Target, the C-terminal domain-containing protein of the transcriptional coactivator p15 (PC4) family, from bacteria: MDKEEGEIGRMQINPTDYLLFSIKEYKGKQYIDLRKYVVSDSYTGFTKQGVRFASELFNEFEEKIELLKEALPKNESKS

Starting binder, a 122-residue nanobody: QVQLVESGGGLVQAGGSLRLSCAASGSTLILLQMGWYRQAPGKQRELVAVIRSSGGTHYADSVEGRSTISSDNAKNTVYLQLSSLKPEDTAVYYCNAIYDDFDSGFELYFYWGQGTQVTVSS

A model of the two together, with the target as the first chain:
Amino acid sequence: MDKEEGEIGRMQINPTDYLLFSIKEYKGKQYIDLRKYVVSDSYTGFTKQGVRFASELFNEFEEKIELLKEALPKNESKS
Amino acid sequence: QVQLVESGGGLVQAGGSLRLSCAASGSTLILLQMGWYRQAPGKQRELVAVIRSSGGTHYADSVEGRSTISSDNAKNTVYLQLSSLKPEDTAVYYCNAIYDDFDSGFELYFYWGQGTQVTVSS
Repeated sequence: MDKEEGEIGRMQINPTDYLLFSIKEYKGKQYIDLRKYVVSDSYTGFTKQGVRFASELFNEFEEKIELLKEALPKNESKS
Repeated sequence: QVQLVESGGGLVQAGGSLRLSCAASGSTLILLQMGWYRQAPGKQRELVAVIRSSGGTHYADSVEGRSTISSDNAKNTVYLQLSSLKPEDTAVYYCNAIYDDFDSGFELYFYWGQGTQVTVSS
């Protein structure tokens, strides 16, 4: 699968769906775009399921991600 | 607001070739990808090929090796070249396009053409 313009990475959610991490630029400003992307027999491409916000909000986004990490149970099976 | 017009379909003998074209009307929206889908009578619509504005492509297994999708961005047009045609390629072929609207809501817009018939005789 070829990389999308602005794509930083993708996380496979299930056999057909990915969360696509992108930086988009528009009128001199940068935006974070997190979006479901599908690869299947009936459809391949971007979907309407996603969020976009100004890159200036990244630090707050990172803080909320850390809250999610802290709320997850610890897993001791990593040995 | 965007209109997609397919052309290039028709009747062709097995083993032959066709080139389908899809022209998009002008738009202030940003084009993200275009693609071709097909639907045979009594079957569900299926992917044929997709080309993204980045130039990346993806093909369905049934046409890989005998199809090429390409674009002419200056003409807002996407092409699908099909070769080694088989009777099972008989279907209505639909063009699809996805646009990004940065100005009024950061939403994606999906457009479909009316379709062009391809009939492959044995």

The site spans target strands bearing aromatic residues (Tyr26, Tyr31, Tyr37, Phe46) and basic ones (Lys24, Arg35, Arg52), plus neighbouring loops, including Ser40 to Tyr43. The nanobody meets it with all three CDR loops and part of its framework. Numbering runs sequentially along each chain, not by an antibody scheme.

All structures and changes in binding here are computed, not measured. Each mutant is compared with the parent sequence, the best design so far, and mutations are always in the binder.

## Mutant 1

Problem: Asp103 to Asn and Phe106 to Lys both alter CDR3. Asp103 packs against and hydrogen-bonds to target Tyr26 and pairs with Lys27; Phe106 rests on target Tyr31 and Arg52. Is predicted binding stronger or weaker?

Solution: Weaker, and no reliable pose emerges. Losing a salt bridge and placing a positive charge beside the target's arginine could each contribute.

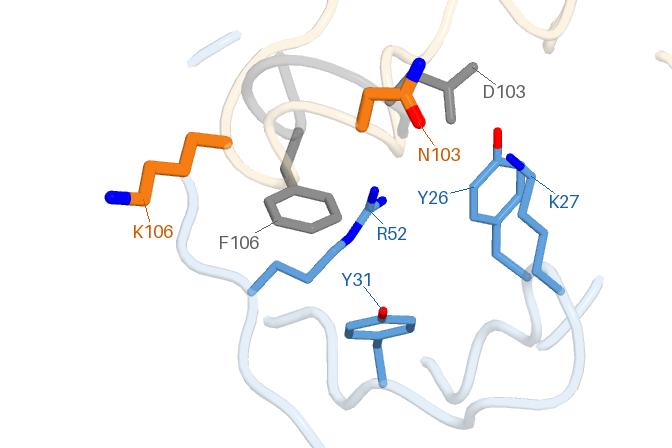
Asp103 to Asn and Phe106 to Lys near target Tyr26, Lys27, Tyr31 and Arg52, with old side chains gray, new ones orange and target residues blue. Each close-up shows one of several predicted models, with close polar atoms joined by dashes; the text counts only contacts that most of the models share.

## Mutant 2

Problem: Ile30, in CDR1, lies against target Tyr26. How does Ile30 to Phe look for binding?

Solution: Poor; predicted binding deteriorates. The mutant cannot be placed confidently, perhaps because a rigid ring fits badly where the smaller isoleucine sits.

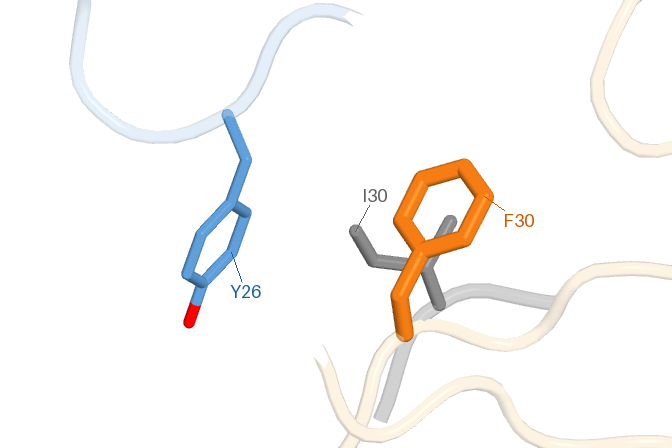
Ile30 to Phe beside target Tyr26.

## Mutant 3

Problem: In CDR3, Leu108 contacts target Arg35, and Phe110 covers target Phe46, Thr47 and Lys48. After Leu108 to Lys and Phe110 to Ser, how well does this binder bind?

Solution: Much less well, by prediction, with no dependable pose. Lysine may repel Arg35 and serine probably offers too little packing surface, but their effects cannot be separated.

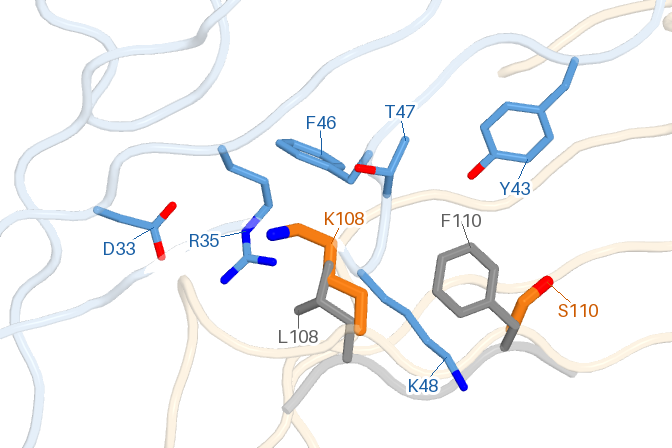
Leu108 to Lys and Phe110 to Ser, overlaid on the parent's pose near target Arg35, Phe46, Thr47 and Lys48.

## Mutant 4

Problem: Ser53, in CDR2, grazes target Glu5, while Phe110 lies on target Phe46, Thr47 and Lys48. Would I regret ordering Ser53 to Ile with Phe110 to Met?

Solution: Not really; predicted binding is about unchanged, so the parent sequence stays. Ile53 makes no lasting contact, and Met110 packs on target Tyr43 instead. Another sizeable hydrophobic residue can apparently serve at 110.

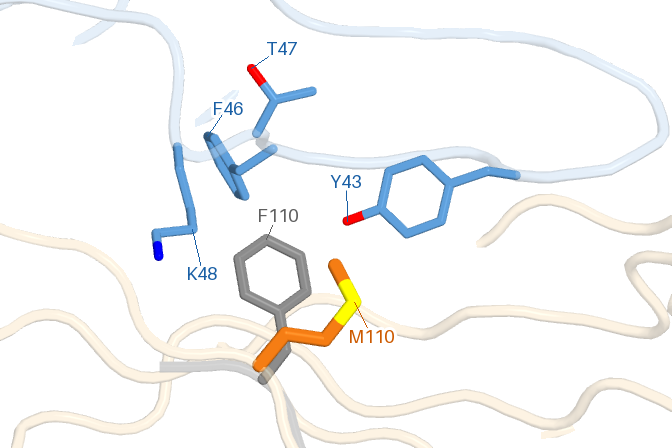
Phe110 to Met near target Tyr43, Phe46, Thr47 and Lys48.

## Mutant 5

Problem: Leu29 (CDR1) has no stable target contact, and Ile98 (CDR3) only brushes target Tyr43 and Phe46. Do Leu29 to Phe and Ile98 to Val strengthen binding?

Solution: No, predicted binding stays about the same, and neither is kept. Both positions remain peripheral, which probably explains the tolerance. Binder Gln33 gains hydrogen bonds to target Tyr43 and the Phe46 backbone without evident benefit.

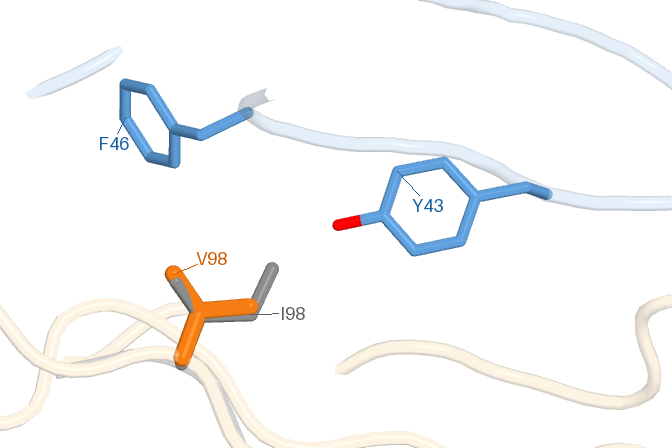
Ile98 to Val beside target Tyr43 and Phe46.

## Mutant 6

Problem: Asp100, in CDR3, forms a salt bridge with target Arg52. Pick the word for predicted binding after Asp100 to Glu: stronger or weaker?

Solution: Stronger, and this becomes the parent sequence. Glu100 keeps the bridge, and its extra carbon may reach the basic patch more comfortably. Binder Gln33 and Arg52 gain contacts with target Tyr37, though that arginine also nears the like-charged target Arg10. Binder Phe106, Leu108 and Phe110 lose target Tyr31, Arg35 and Thr47, respectively.

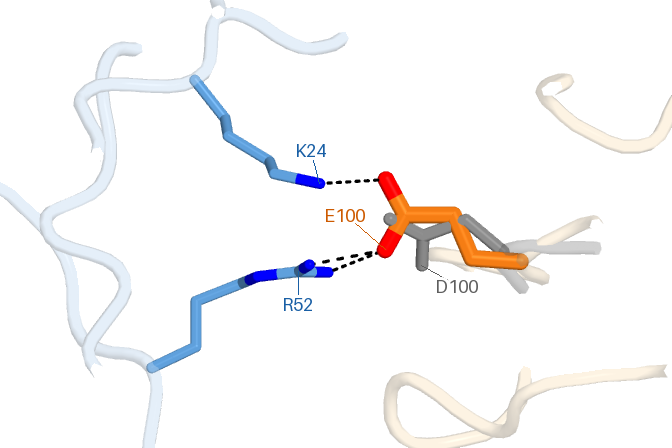
Asp100 to Glu near target Lys24 and Arg52.

## Mutant 7

Problem: In CDR3, Phe102 nestles against target Tyr26, Tyr31 and Arg52, and Phe106 leans on the same arginine. How do Phe102 to Ile and Phe106 to Gln look?

Solution: Very poor; predicted binding falls sharply and no convincing pose remains. Flat rings suit tyrosine and arginine neighbours, so removing either could be costly.

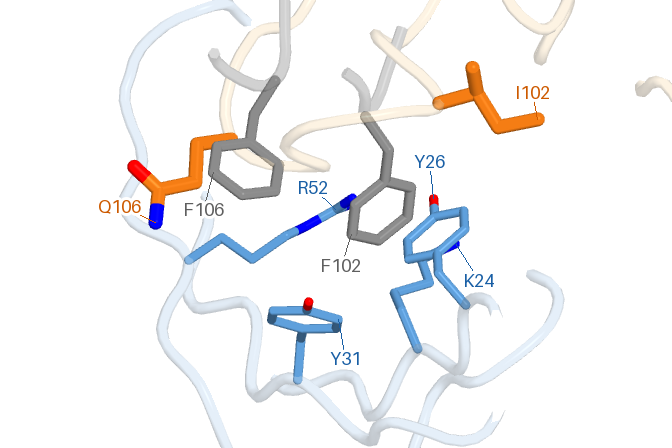
Phe102 to Ile and Phe106 to Gln near target Lys24, Tyr26, Tyr31 and Arg52.

## Mutant 8

Problem: Leu31, in CDR1, makes no consistent target contact; Phe102 touches target Tyr26, Tyr31 and Arg52. After Leu31 to Phe and Phe102 to Ile, how well does the binder bind?

Solution: Far less well, according to the prediction, and its placement is uncertain. Ile102 now appears in two large losses, suggesting that the ring matters, although it is never changed alone.

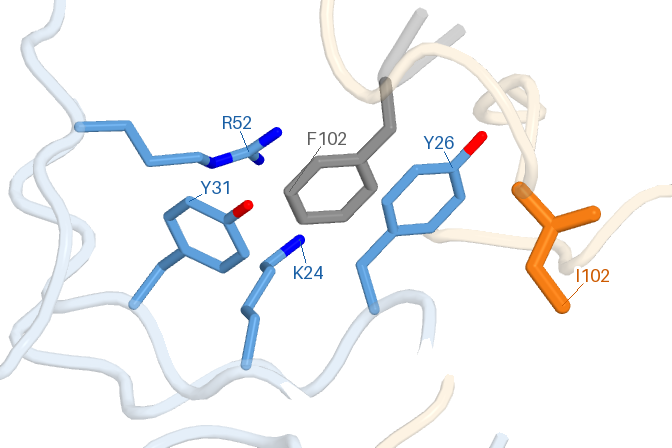
Phe102 to Ile, overlaid on the parent's pose near target Lys24, Tyr26, Tyr31 and Arg52.

## Mutant 9

Problem: Leu31 has no settled target partner, and Ser54, in CDR2, skims target Lys3. Would I regret ordering Leu31 to Gly with Ser54 to Val?

Solution: Probably; predicted binding is much worse, with no trustworthy pose. The old contacts do not explain this. Glycine might loosen CDR1, or branched valine might crowd CDR2.

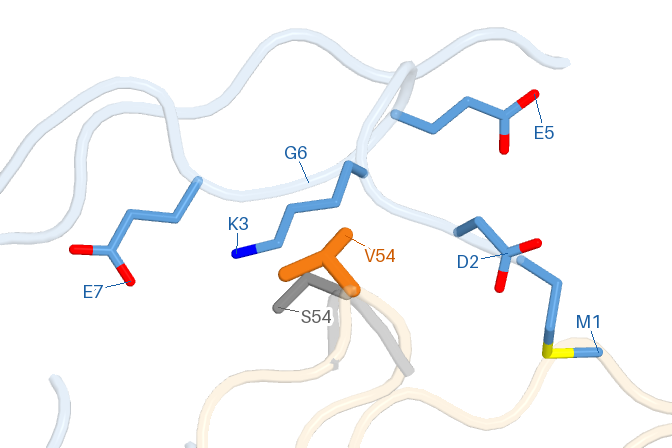
Ser54 to Val, overlaid on the parent's pose near target Asp2, Lys3, Glu5 and Glu7.

## Mutant 10

Problem: Ser54 makes only glancing contact with target Lys3. Does Ser54 to Tyr strengthen binding?

Solution: No, predicted binding gets far weaker, and the pose is unresolved. Little contact is there to lose, so the bulky, rigid ring may simply fit poorly near the target's N-terminus.

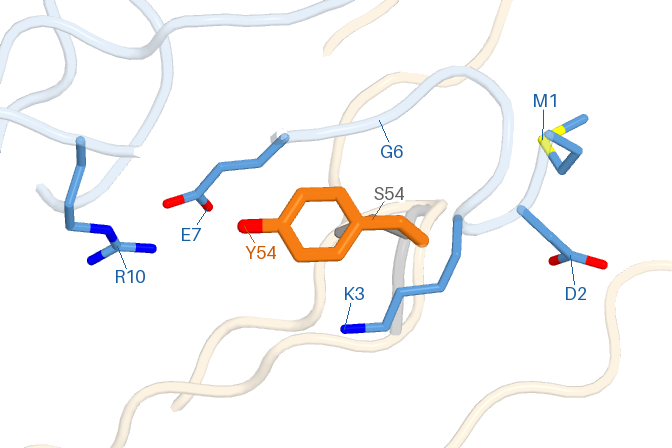
Ser54 to Tyr, overlaid on the parent's pose near target Asp2, Lys3, Glu7 and Arg10.

## Mutant 11

Problem: Ser54 grazes target Lys3, and Phe106 rests on target Arg52. With Ser54 to Met and Phe106 to Leu, is predicted binding stronger or weaker?

Solution: Stronger, and both mutations enter the parent sequence. Met54 has no persistent contact, whereas Leu106 packs against target Arg35, Lys48, Gly50 and Arg52. Binder Glu100 gains a bridge to target Arg35, and the binder's Gly105 backbone hydrogen-bonds to target Arg52. Leucine may seat CDR3 more snugly, though the pair shares the credit.

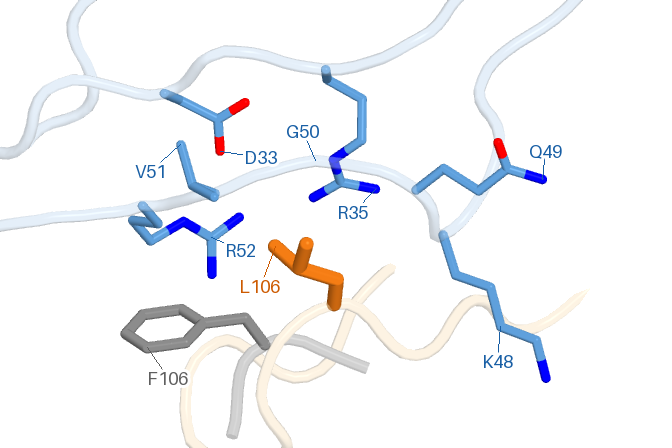
Phe106 to Leu among target Arg35, Lys48, Gly50 and Arg52.

## Mutant 12

Problem: Binder Arg52 (CDR2) hydrogen-bonds to target Tyr37, packs on it and Phe46, and lies near target Arg10. Glu100 now bridges target Lys24, Arg35 and Arg52. How do Arg52 to Tyr and Glu100 to Tyr look?

Solution: Very poor; predicted binding drops steeply, leaving no credible pose. Removing the acid from that basic cluster is a plausible cause, but Tyr52 may also contribute.

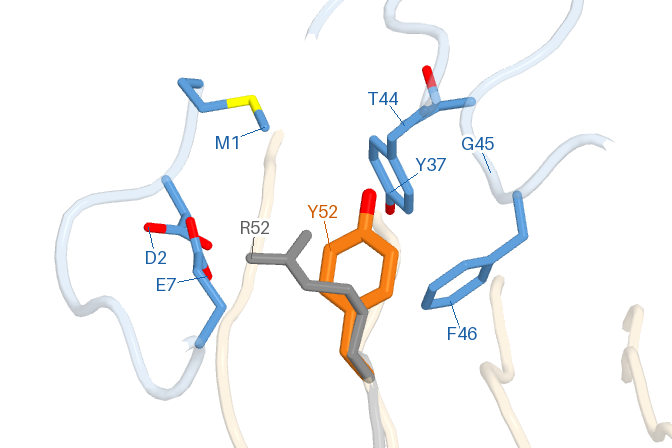
Binder Arg52 to Tyr, overlaid on the parent's pose near target Tyr37, Thr44 and Phe46.

## Mutant 13

Problem: Leu32, in CDR1, sits against target Phe46. After Leu32 to Phe, how well does this binder bind?

Solution: Probably far less well, and the model finds no firm placement. The space beside Phe46 seems to suit leucine but not a larger ring.

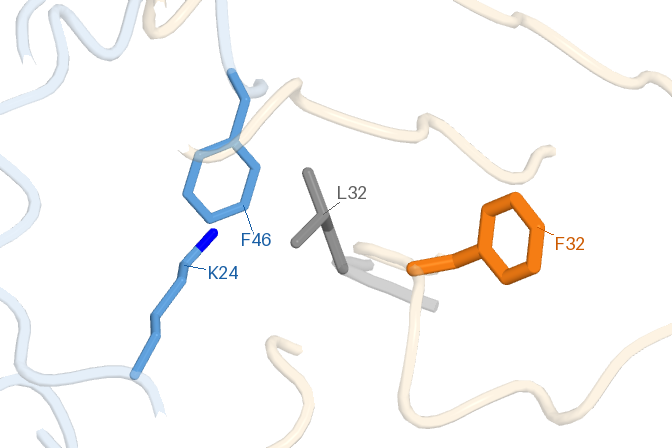
Leu32 to Phe, overlaid on the parent's pose near target Lys24 and Phe46.

## Mutant 14

Problem: Binder Arg52 contacts target Tyr37 and Phe46 near Arg10, while Leu106 touches target Arg35, Lys48, Gly50 and Arg52. Would I regret ordering Arg52 to Tyr with Leu106 to Ala?

Solution: Probably; predicted binding gets much worse. Tyr52 keeps the Tyr37 and Phe46 contacts and adds target Glu4, but Ala106 reaches only target Arg52. Among other shifts, binder Glu100 loses its bridge to target Lys24. Reduced packing at 106 is a likely contributor, though neither mutation is isolated.

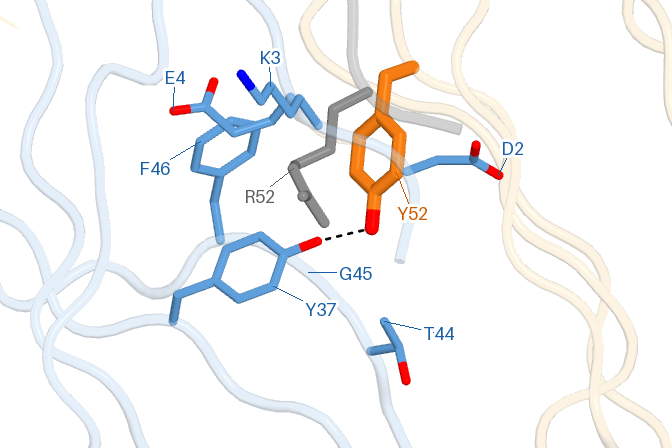
Binder Arg52 to Tyr near target Glu4, Tyr37 and Phe46.

## Mutant 15

Problem: Leu106 lies among target Arg35, Lys48, Gly50 and Arg52. Does Leu106 to Gln strengthen binding?

Solution: No, predicted binding becomes far weaker. Gln106 holds no steady contact, binder Glu100 loses target Arg35, and binder Arg52 and Ile98 lose packing, although Phe110 gains target Lys48. Despite its charges, this patch apparently prefers a hydrophobic group against the carbon stems of its side chains.

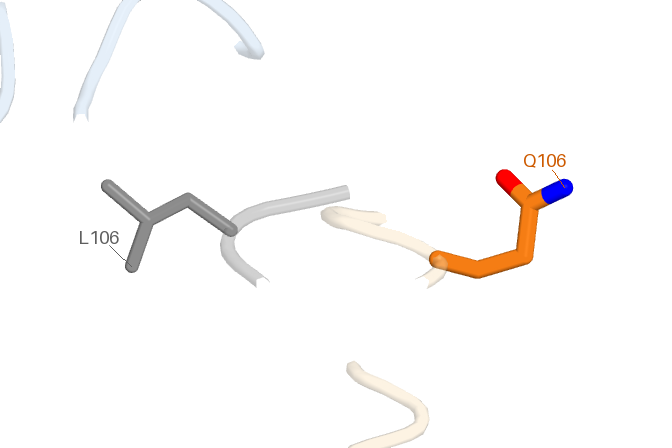
Leu106 to Gln, with the old binder overlaid on the new pose and no target residue close enough to draw.

## Mutant 16

Problem: Binder Arg52 packs on target Tyr37 and Phe46 and hydrogen-bonds to the former, close to target Arg10. Phe110 now rests on target Tyr43. With Arg52 to Met and Phe110 to Trp, is predicted binding stronger or weaker?

Solution: Stronger, and both are kept. Met52 gives up the hydrogen bond but retains the packing without a positive charge near Arg10. Trp110 hydrogen-bonds to target Tyr43 and packs on it and Lys48, while binder Ile98 gains target Gly45. Either mutation could account for the improvement.

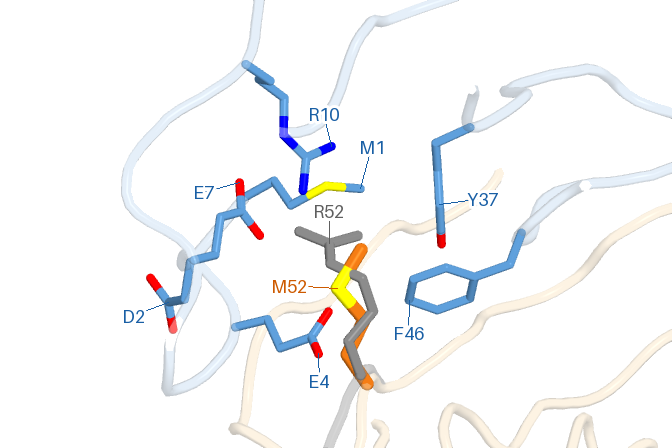
Binder Arg52 to Met near target Arg10, Tyr37 and Phe46.

## The final design

The best design overall is mutant 16: QVQLVESGGGLVQAGGSLRLSCAASGSTLILLQMGWYRQAPGKQRELVAVIMSMGGTHYADSVEGRSTISSDNAKNTVYLQLSSLKPEDTAVYYCNAIYEDFDSGLELYWYWGQGTQVTVSS

It carries Arg52 to Met, Ser54 to Met, Asp100 to Glu, Phe106 to Leu and Phe110 to Trp. Its predicted binding is far better than the starting binder's, with moderate confidence in the modelled interface.

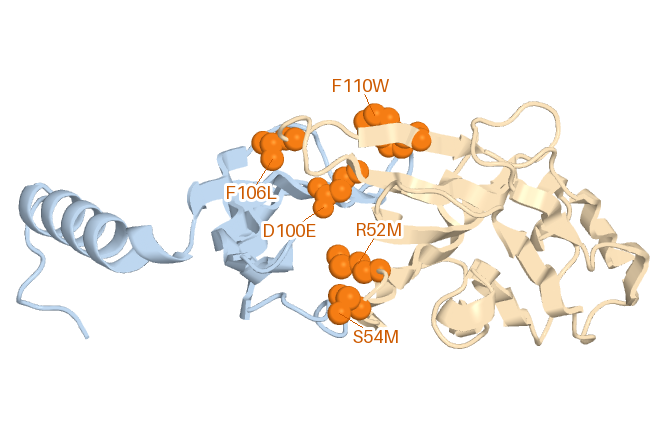
The final complex, with the target pale blue, the binder pale orange and side chains that differ from the start as orange spheres.

## What this target wants

The predictions favor an acid and a hydrophobic neighbour at the target's basic patch: binder Glu100 bridging Lys24, Arg35 and Arg52, with Leu106 packed alongside. Binder Phe102 and Asp103 engage the target's Tyr26 region and appear worth keeping, though neither is tested alone.

Against target Tyr26 and Phe46, the models prefer aliphatic Ile30 and Leu32. The best design also has uncharged Met52 on target Tyr37 and Phe46, and large Trp110 on target Tyr43 and Lys48. Binder Gln33, Tyr37 and Leu47 hydrogen-bond to the target backbone at Thr44 or Asp41, but their importance is untested.

The predictions argue against phenylalanine at binder positions 30 and 32, tyrosine at 54 and glutamine at 106. Less certainly, since the evidence comes from paired mutations, they discourage removing the acid at 100, shrinking 106 to alanine or 110 to serine, and placing lysine beside the target's arginines.